# Minibinder design against ribosome-binding factor A

The binder covered a surface of Hyphomicrobiales ribosome-binding factor A made up of a strand edge, its neighbouring loops and the flanking helices. All structures and outcomes here were computed, and none came from an experiment.

Target sequence: MSRQHHNGGEPSQRMLRVAELVRQVMSELLARGDINDPILTSHVISVPQVRMSPDLKLATIYVMPLGGKDVKEVVQALESHKKYLRGEISQKINMKFAPEIRFRADEAFQQGARIDEILNSDKVKRDTAQPDDEADPSA

Starting binder, 65 residues: SRRRRLRAALRRFFRRFRRDQRRVVRRLLRRYGGPGSRRFRRAYYRFRERYLRQYRRLMRLLDRQ

Structure prediction before any mutation:
Amino acid sequence: MSRQHHNGGEPSQRMLRVAELVRQVMSELLARGDINDPILTSHVISVPQVRMSPDLKLATIYVMPLGGKDVKEVVQALESHKKYLRGEISQKINMKFAPEIRFRADEAFQQGARIDEILNSDKVKRDTAQPDDEADPSA
Amino acid sequence: SRRRRLRAALRRFFRRFRRDQRRVVRRLLRRYGGPGSRRFRRAYYRFRERYLRQYRRLMRLLDRQ
Repeated sequence: MSRQHHNGGEPSQRMLRVAELVRQVMSELLARGDINDPILTSHVISVPQVRMSPDLKLATIYVMPLGGKDVKEVVQALESHKKYLRGEISQKINMKFAPEIRFRADEAFQQGARIDEILNSDKVKRDTAQPDDEADPSA
Repeated sequence: SRRRRLRAALRRFFRRFRRDQRRVVRRLLRRYGGPGSRRFRRAYYRFRERYLRQYRRLMRLLDRQ
């Protein structure tokens, strides 16, 4: 074993930089809609985070479609295009060793949205059954 | 504790994000039709990048705890 992985758990600056580059490339690819797949073109898909393995050989790309619907179908569609997507990422990042990629649902992000939905169904809808037109316009 | 304060911050983030997302998505649907529209997609991604940056920051802090 010629390489040691630290057990301290802090991501290196290089890991964070590579993760952000992968995230940006994936977000741009999904925003352009150039992937020929009806599931991917019919959903608005976010990439909330990317995590690199410490050796930079694996990028886990976390995704979440708008509204949290069809999450499994979206992940499966992304996996079916894995080789194409890996090629696009590798070309844009210009790394000597292209990382393997895998797609996962961002369960922490999904769980957060579910918690808010529960609060809306029990308390907010009953107490604040008001029109959605508040005096807070576009941003 | 610091972990408890970070979890509270994450809950406030999601509350704000969901509120703002509903408002933005309704406006974008009226203006651009739907998520098949390239203009809808680009505008929505721009809105989300700001909030997703904060989400990633909170998640990194929580991972350290």

The binder had two helices joined by a loop. Helix 1 lay against target L66, F109, G112 and D116. Helix 2 ran from target A31 and V44 past S46 and P48 to the charged E20, R23 and R51. Each candidate was built on the best design so far, the baseline, and compared with it.

1. Q21->E + L52->F improved the modelled interface. In helix 2, L52 had rested on target P48 and F109, and the larger phenylalanine also reached S46 and V47, plausibly filling the space beside the strand better. Position 21, in helix 1, still touched target L66. The pose shifted and neither substitution was tested alone, so the credit was uncertain. Both entered the baseline.

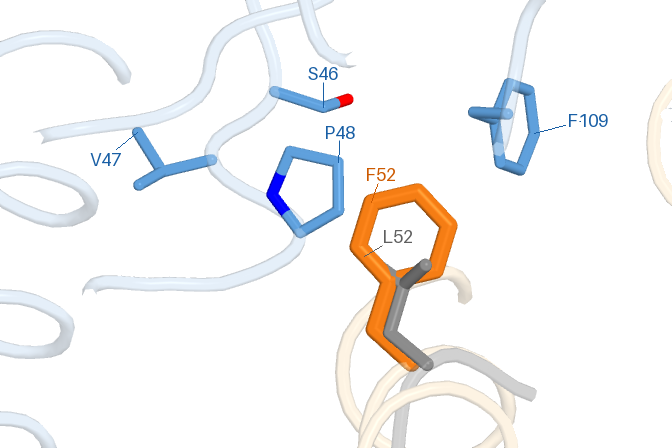
L52->F beside target S46, V47, P48 and F109, with the old side chain gray, the new one orange and target residues blue. These views use one predicted model apiece and draw its polar contacts as dashes; the text follows the consensus of the predictions, so the two can differ.

2. F14->V + Y55->W gave a large predicted loss, with no reliable pose. F14 in helix 1 had covered target F109 and G112, while Y55 in helix 2 had lain against P48 and F109 and hydrogen-bonded to D106. Valine offers less surface, and tryptophan is bulkier and lacks the hydroxyl, so either could have disturbed this patch.

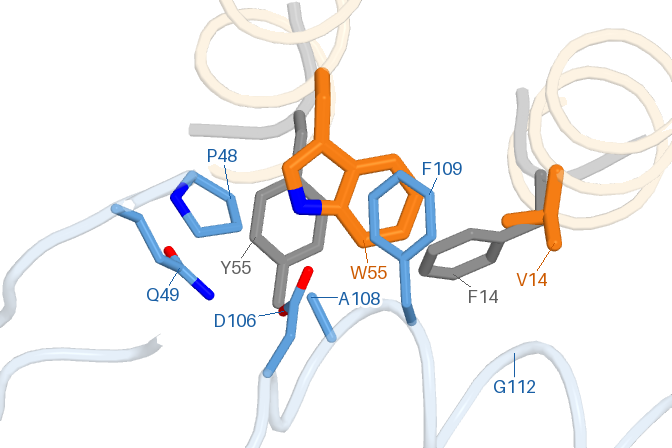
Y55->W and F14->V near target P48, D106, F109 and G112.

3. With R38->H + R56->Q, the modelled interface deteriorated. R56 in helix 2 had formed a salt bridge with target E20 and lain along R23, P48 and Q49. Glutamine hydrogen-bonded to E20 and the V50 backbone, but gave up the charge pair and the P48 contact. Position 38 only grazed target R32 either way, and binder R18 lost its salt bridge to target D116.

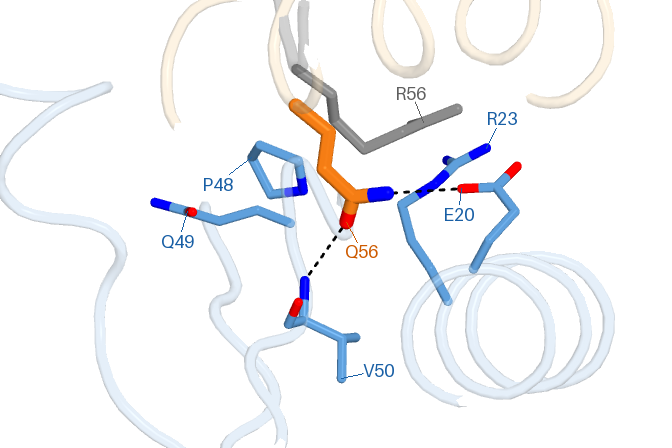
R56->Q among target E20, R23, P48, Q49 and V50.

4. Y55->R + D63->N caused a large predicted loss and left the binder without a dependable placement. The substitutions removed the ring between target P48 and F109, and the charge that paired the end of helix 2 with target R51. Their effects could not be separated.

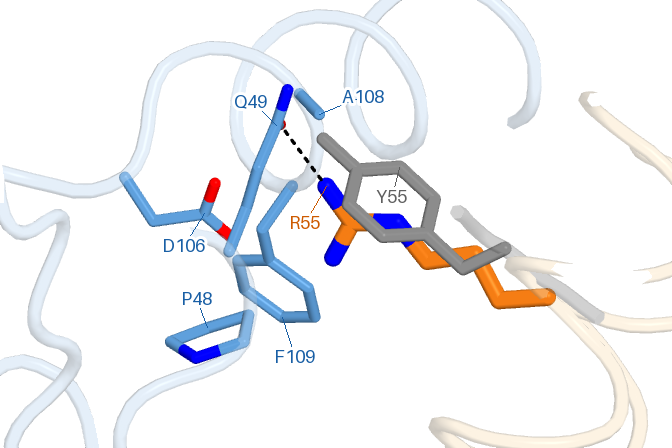
Y55->R near target P48, D106 and F109.

5. R7->L + G36->T brought a predicted gain. Position 7 in helix 1 had no consistent target contact before or after, and the new loop threonine only brushed target T41. The pose shifted and binder F40 gained contact with target L66, but the substituted residues' own contacts did not explain the result. Both were carried forward.

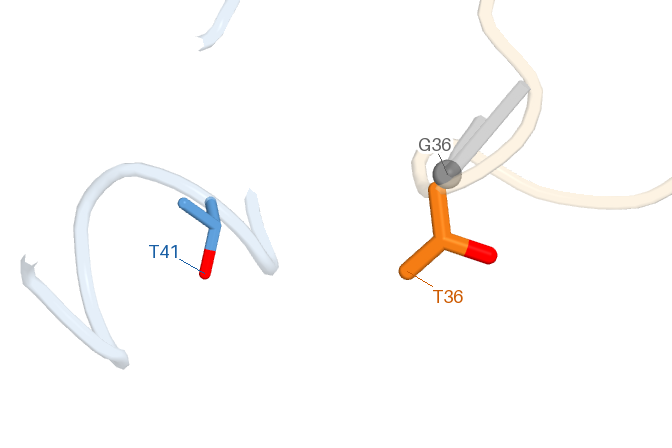
G36->T beside target T41.

6. The modelled interface deteriorated sharply with R41->Y + R56->K. Early in helix 2, tyrosine settled against target L30, A31 and V44, which R41 had only skimmed. K56 kept the salt bridge to target E20 but lost the packing and the P48 backbone hydrogen bond, suggesting that charge alone did not replace arginine. Binder Y45 and R60 also left target A31 and L16, respectively.

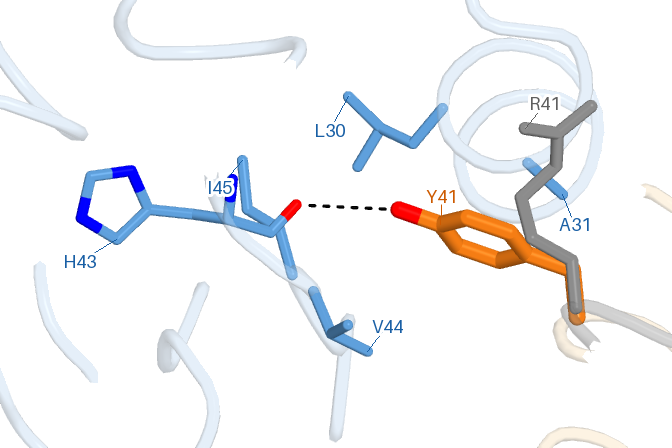
R41->Y near target L30, A31 and V44, with the old binder laid onto the new pose.

7. F14->H + R56->S produced a large predicted loss. Histidine kept target F109 but no longer covered G112, and serine was too short to do more than graze E20, R23, P48 and Q49. Binder R53 also came near the like-charged target R23.

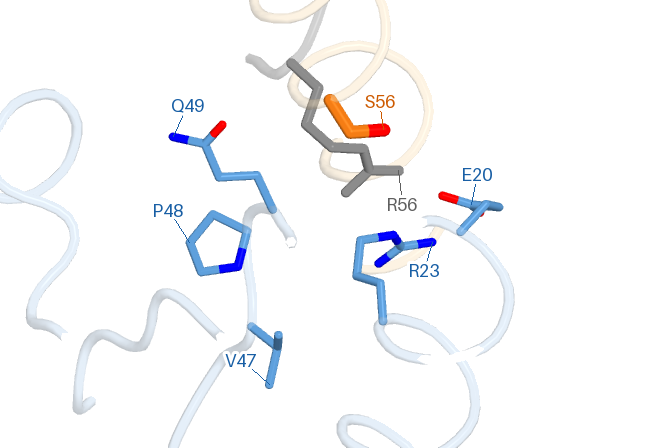
R56->S facing target E20, R23, P48 and Q49.

8. For R18->F + R41->E, the result was a predicted loss. R18 in helix 1 had touched target A113, whereas phenylalanine spread across F109, G112, A113 and D116. E41 met target V44, the pose shifted, and binder Y45 lost target A31. The broader packing was not enough, perhaps because an acid suited the backbone carbonyls near position 41 poorly.

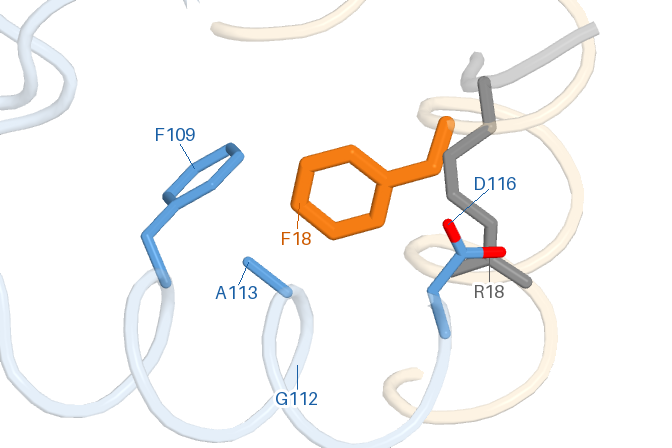
R18->F against target F109, G112, A113 and D116.

9. F40->H + R56->L made the modelled interface deteriorate severely, and no trustworthy pose emerged. F40 in helix 2 had spanned the nonpolar target V44 and L66, a less natural setting for histidine. Leucine could supply neither the salt bridge to target E20 nor arginine's hydrogen bond to the P48 backbone.

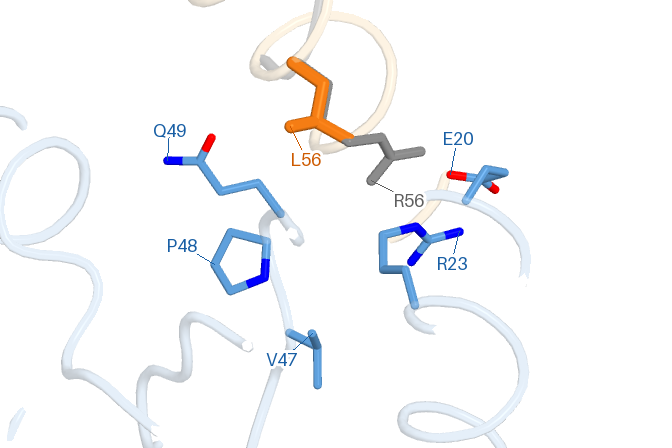
R56->L near target E20, R23, P48 and Q49, with the variant laid onto the earlier design's pose.

10. A large predicted loss followed F14->Y + R41->L, with the binder's position left uncertain. The added hydroxyl may have fitted poorly against target F109 and G112, while leucine removed a flexible, charged group from beside the target's L30 to G33 stretch. Without a firm pose, both explanations were tentative.

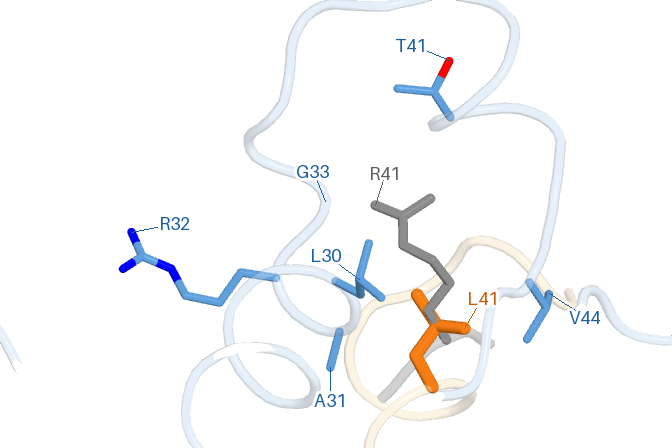
R41->L near target L30, A31, R32, G33, T41 and V44.

11. R48->K + R56->F led to a steep predicted loss. In the middle of helix 2, lysine kept the hydrogen bond to target S46 but not the one to the I45 backbone. F56 lay against target A19, E20 and Q49 without pairing with the acid. Both substitutions thus gave up polar contacts made by arginine.

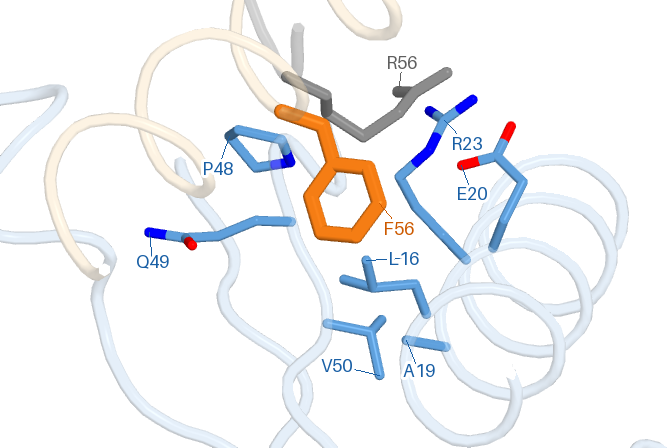
R56->F near target A19, E20, P48 and Q49.

12. Under F40->I + Y45->R, the modelled interface deteriorated markedly. Isoleucine lost the hold on target V44 and L66. Y45 in helix 2 had rested on target L30 and A31 and hydrogen-bonded to the I45 backbone, whereas arginine touched E28 and A31. Binder R56 also left target P48, and new helix 1 contacts evidently did not compensate.

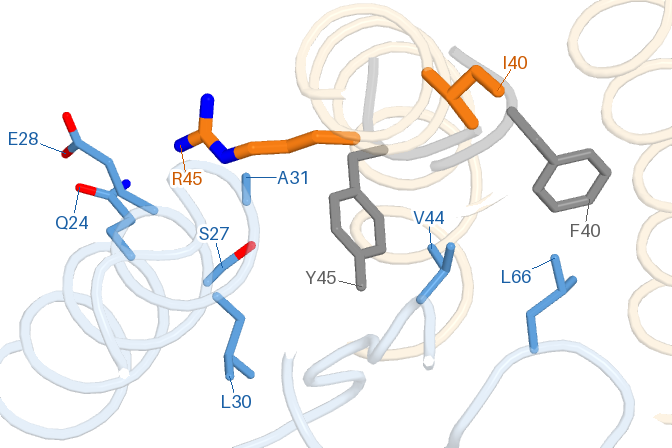
Y45->R and F40->I near target E28, L30, A31, V44 and L66.

13. R41->K + Y44->H yielded a predicted gain. Where arginine had made glancing contacts, lysine lay against target A31 and G33 and hydrogen-bonded to the backbone of T41 and H43. Its compact ammonium group may have suited those carbonyls better. H44 in helix 2 kept tyrosine's contacts with target V44 and L66, and binder Y45 gained target E28. The pair joined the baseline, their separate contributions unknown.

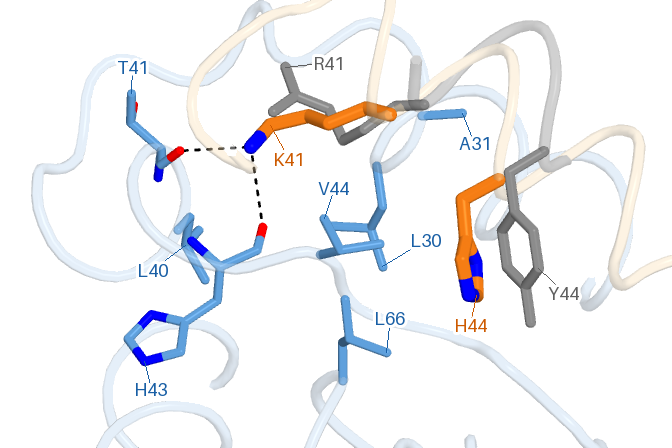
R41->K and Y44->H near target A31, T41, H43, V44 and L66.

14. V25->E + F40->M resulted in a large predicted loss. V25 in helix 1 had packed against target L66, which glutamate scarcely reached, and methionine made no lasting contact in place of F40. Nonpolar cover of target V44 and L66 thinned from both helices, a likely cause.

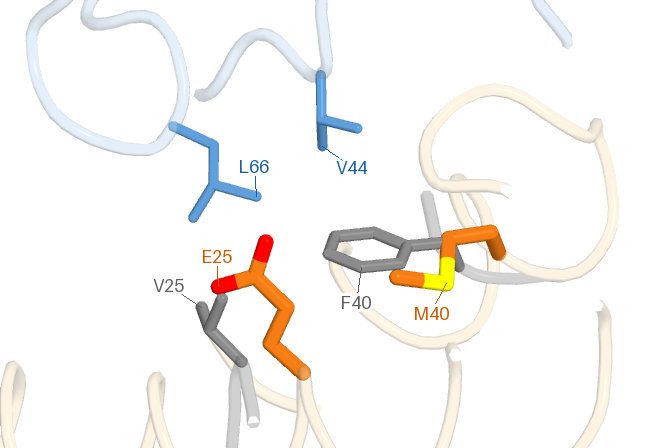
F40->M and V25->E near target V44 and L66.

15. The modelled interface deteriorated greatly after E21->M + Q65->W. Methionine lost the contact with target L66 despite being more hydrophobic, and the binder's last residue made no stable contact in either form. Binder Y45 also left target E28. These small changes did not account well for the size of the loss.

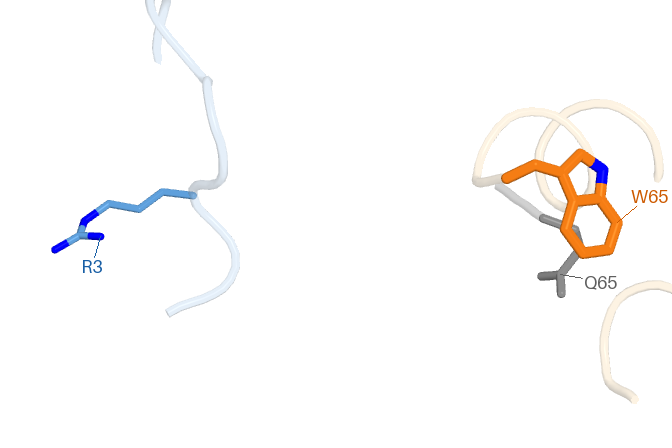
Q65->W with target R3.

16. K41->R + R48->K registered a predicted loss. Arginine at 41 kept target A31 but lost the hydrogen bonds to the T41 and H43 backbone, and K48 again missed the I45 backbone. Binder R11 also lost its salt bridge to target D116. Although charge was conserved, the two side chains appeared not to be interchangeable.

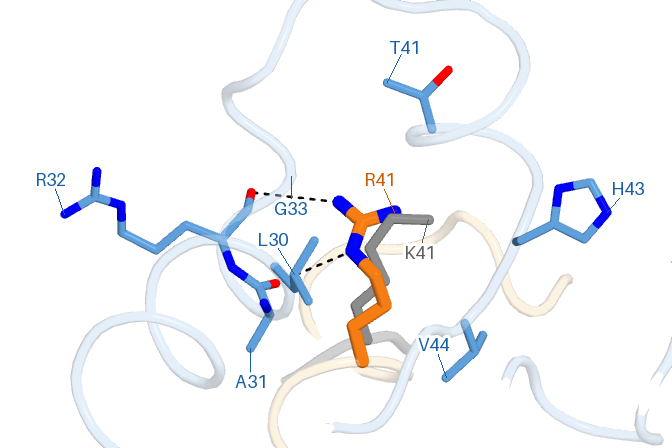
K41->R near target A31, G33, T41 and H43.

17. R18->K + K41->Y incurred a heavy predicted loss. K18 only brushed target A113. Y41 touched target A31 and V44 and hydrogen-bonded to the I45 backbone, replacing lysine's bonds to T41 and H43. The pose shifted, separating binder L10, R38 and H44 from target I115, D34 and V44, respectively, so the ring may have displaced the binder.

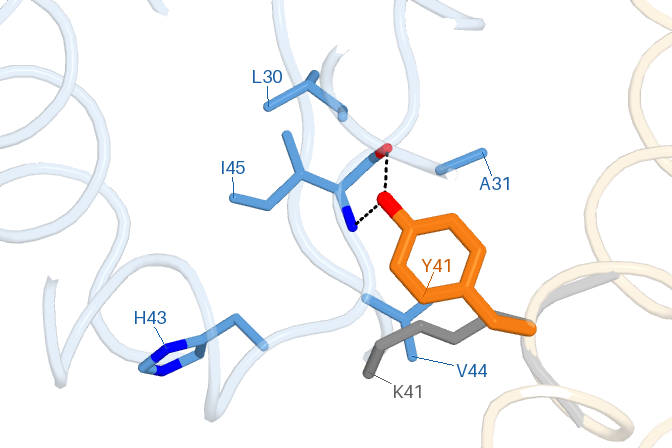
K41->Y near target A31, H43, V44 and I45, with the old binder laid onto the new pose.

18. With V25->I + Q65->M, the modelled interface deteriorated substantially. Isoleucine still met target L66, and position 65 remained unengaged. However, binder E21 lost target L66, and binder R48 lost its hydrogen bond to the target I45 backbone. The extra bulk may have nudged the helices, though the contacts explained little of so large a loss.

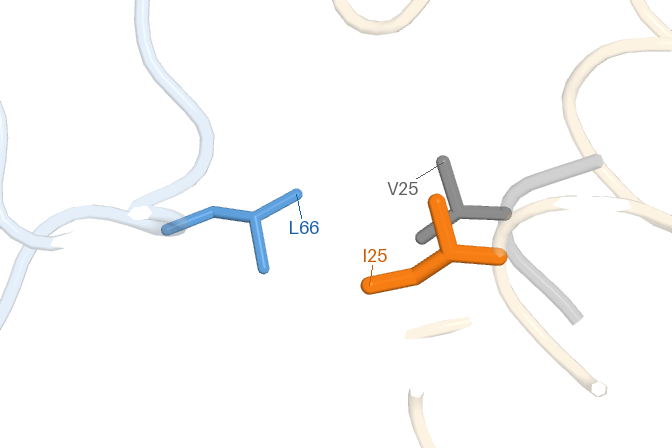
V25->I beside target L66.

The best design was candidate 13, carrying R7->L + Q21->E + G36->T + R41->K + Y44->H + L52->F. Its interface was confidently modelled and represented a large predicted gain over the start.

Final binder: SRRRRLLAALRRFFRRFRRDERRVVRRLLRRYGGPTSRRFKRAHYRFRERYFRQYRRLMRLLDRQ

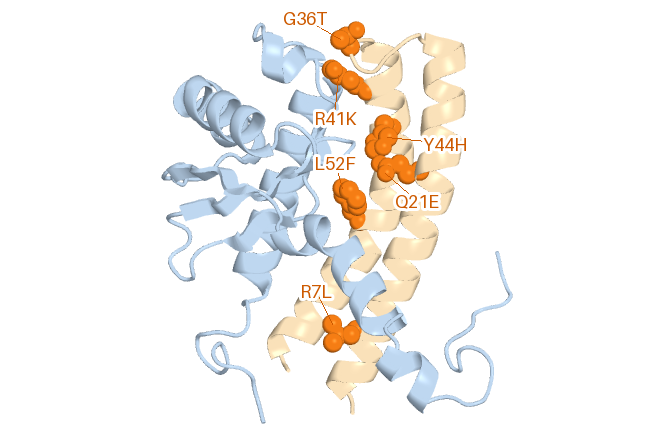
The final complex, with the target pale blue, the binder pale orange and side chains that differ from the start as orange spheres.

Since substitutions came in pairs, preferences at single positions remained inferences. The predictions favored aromatic rings around target F109 and P48, supplied by binder F14, F17, F52 and Y55, the last also hydrogen-bonding to target D106. Target V44 and L66 were best covered by binder F40 and H44, with E21 and the small V25 beside L66, while binder Y45 covered target A31.

At polar sites, the predictions favored lysine at binder 41 for the target T41 and H43 backbone, arginine at 48 for I45 and S46, and arginine at 56 for E20 and the P48 backbone. Binder R11, E49 and D63 added salt bridges to target D116, R23 and R51, respectively. They argued against replacing binder F14, F40, Y55 or R56, putting a ring, leucine or acid at 41, or assuming that lysine and arginine could stand in for each other.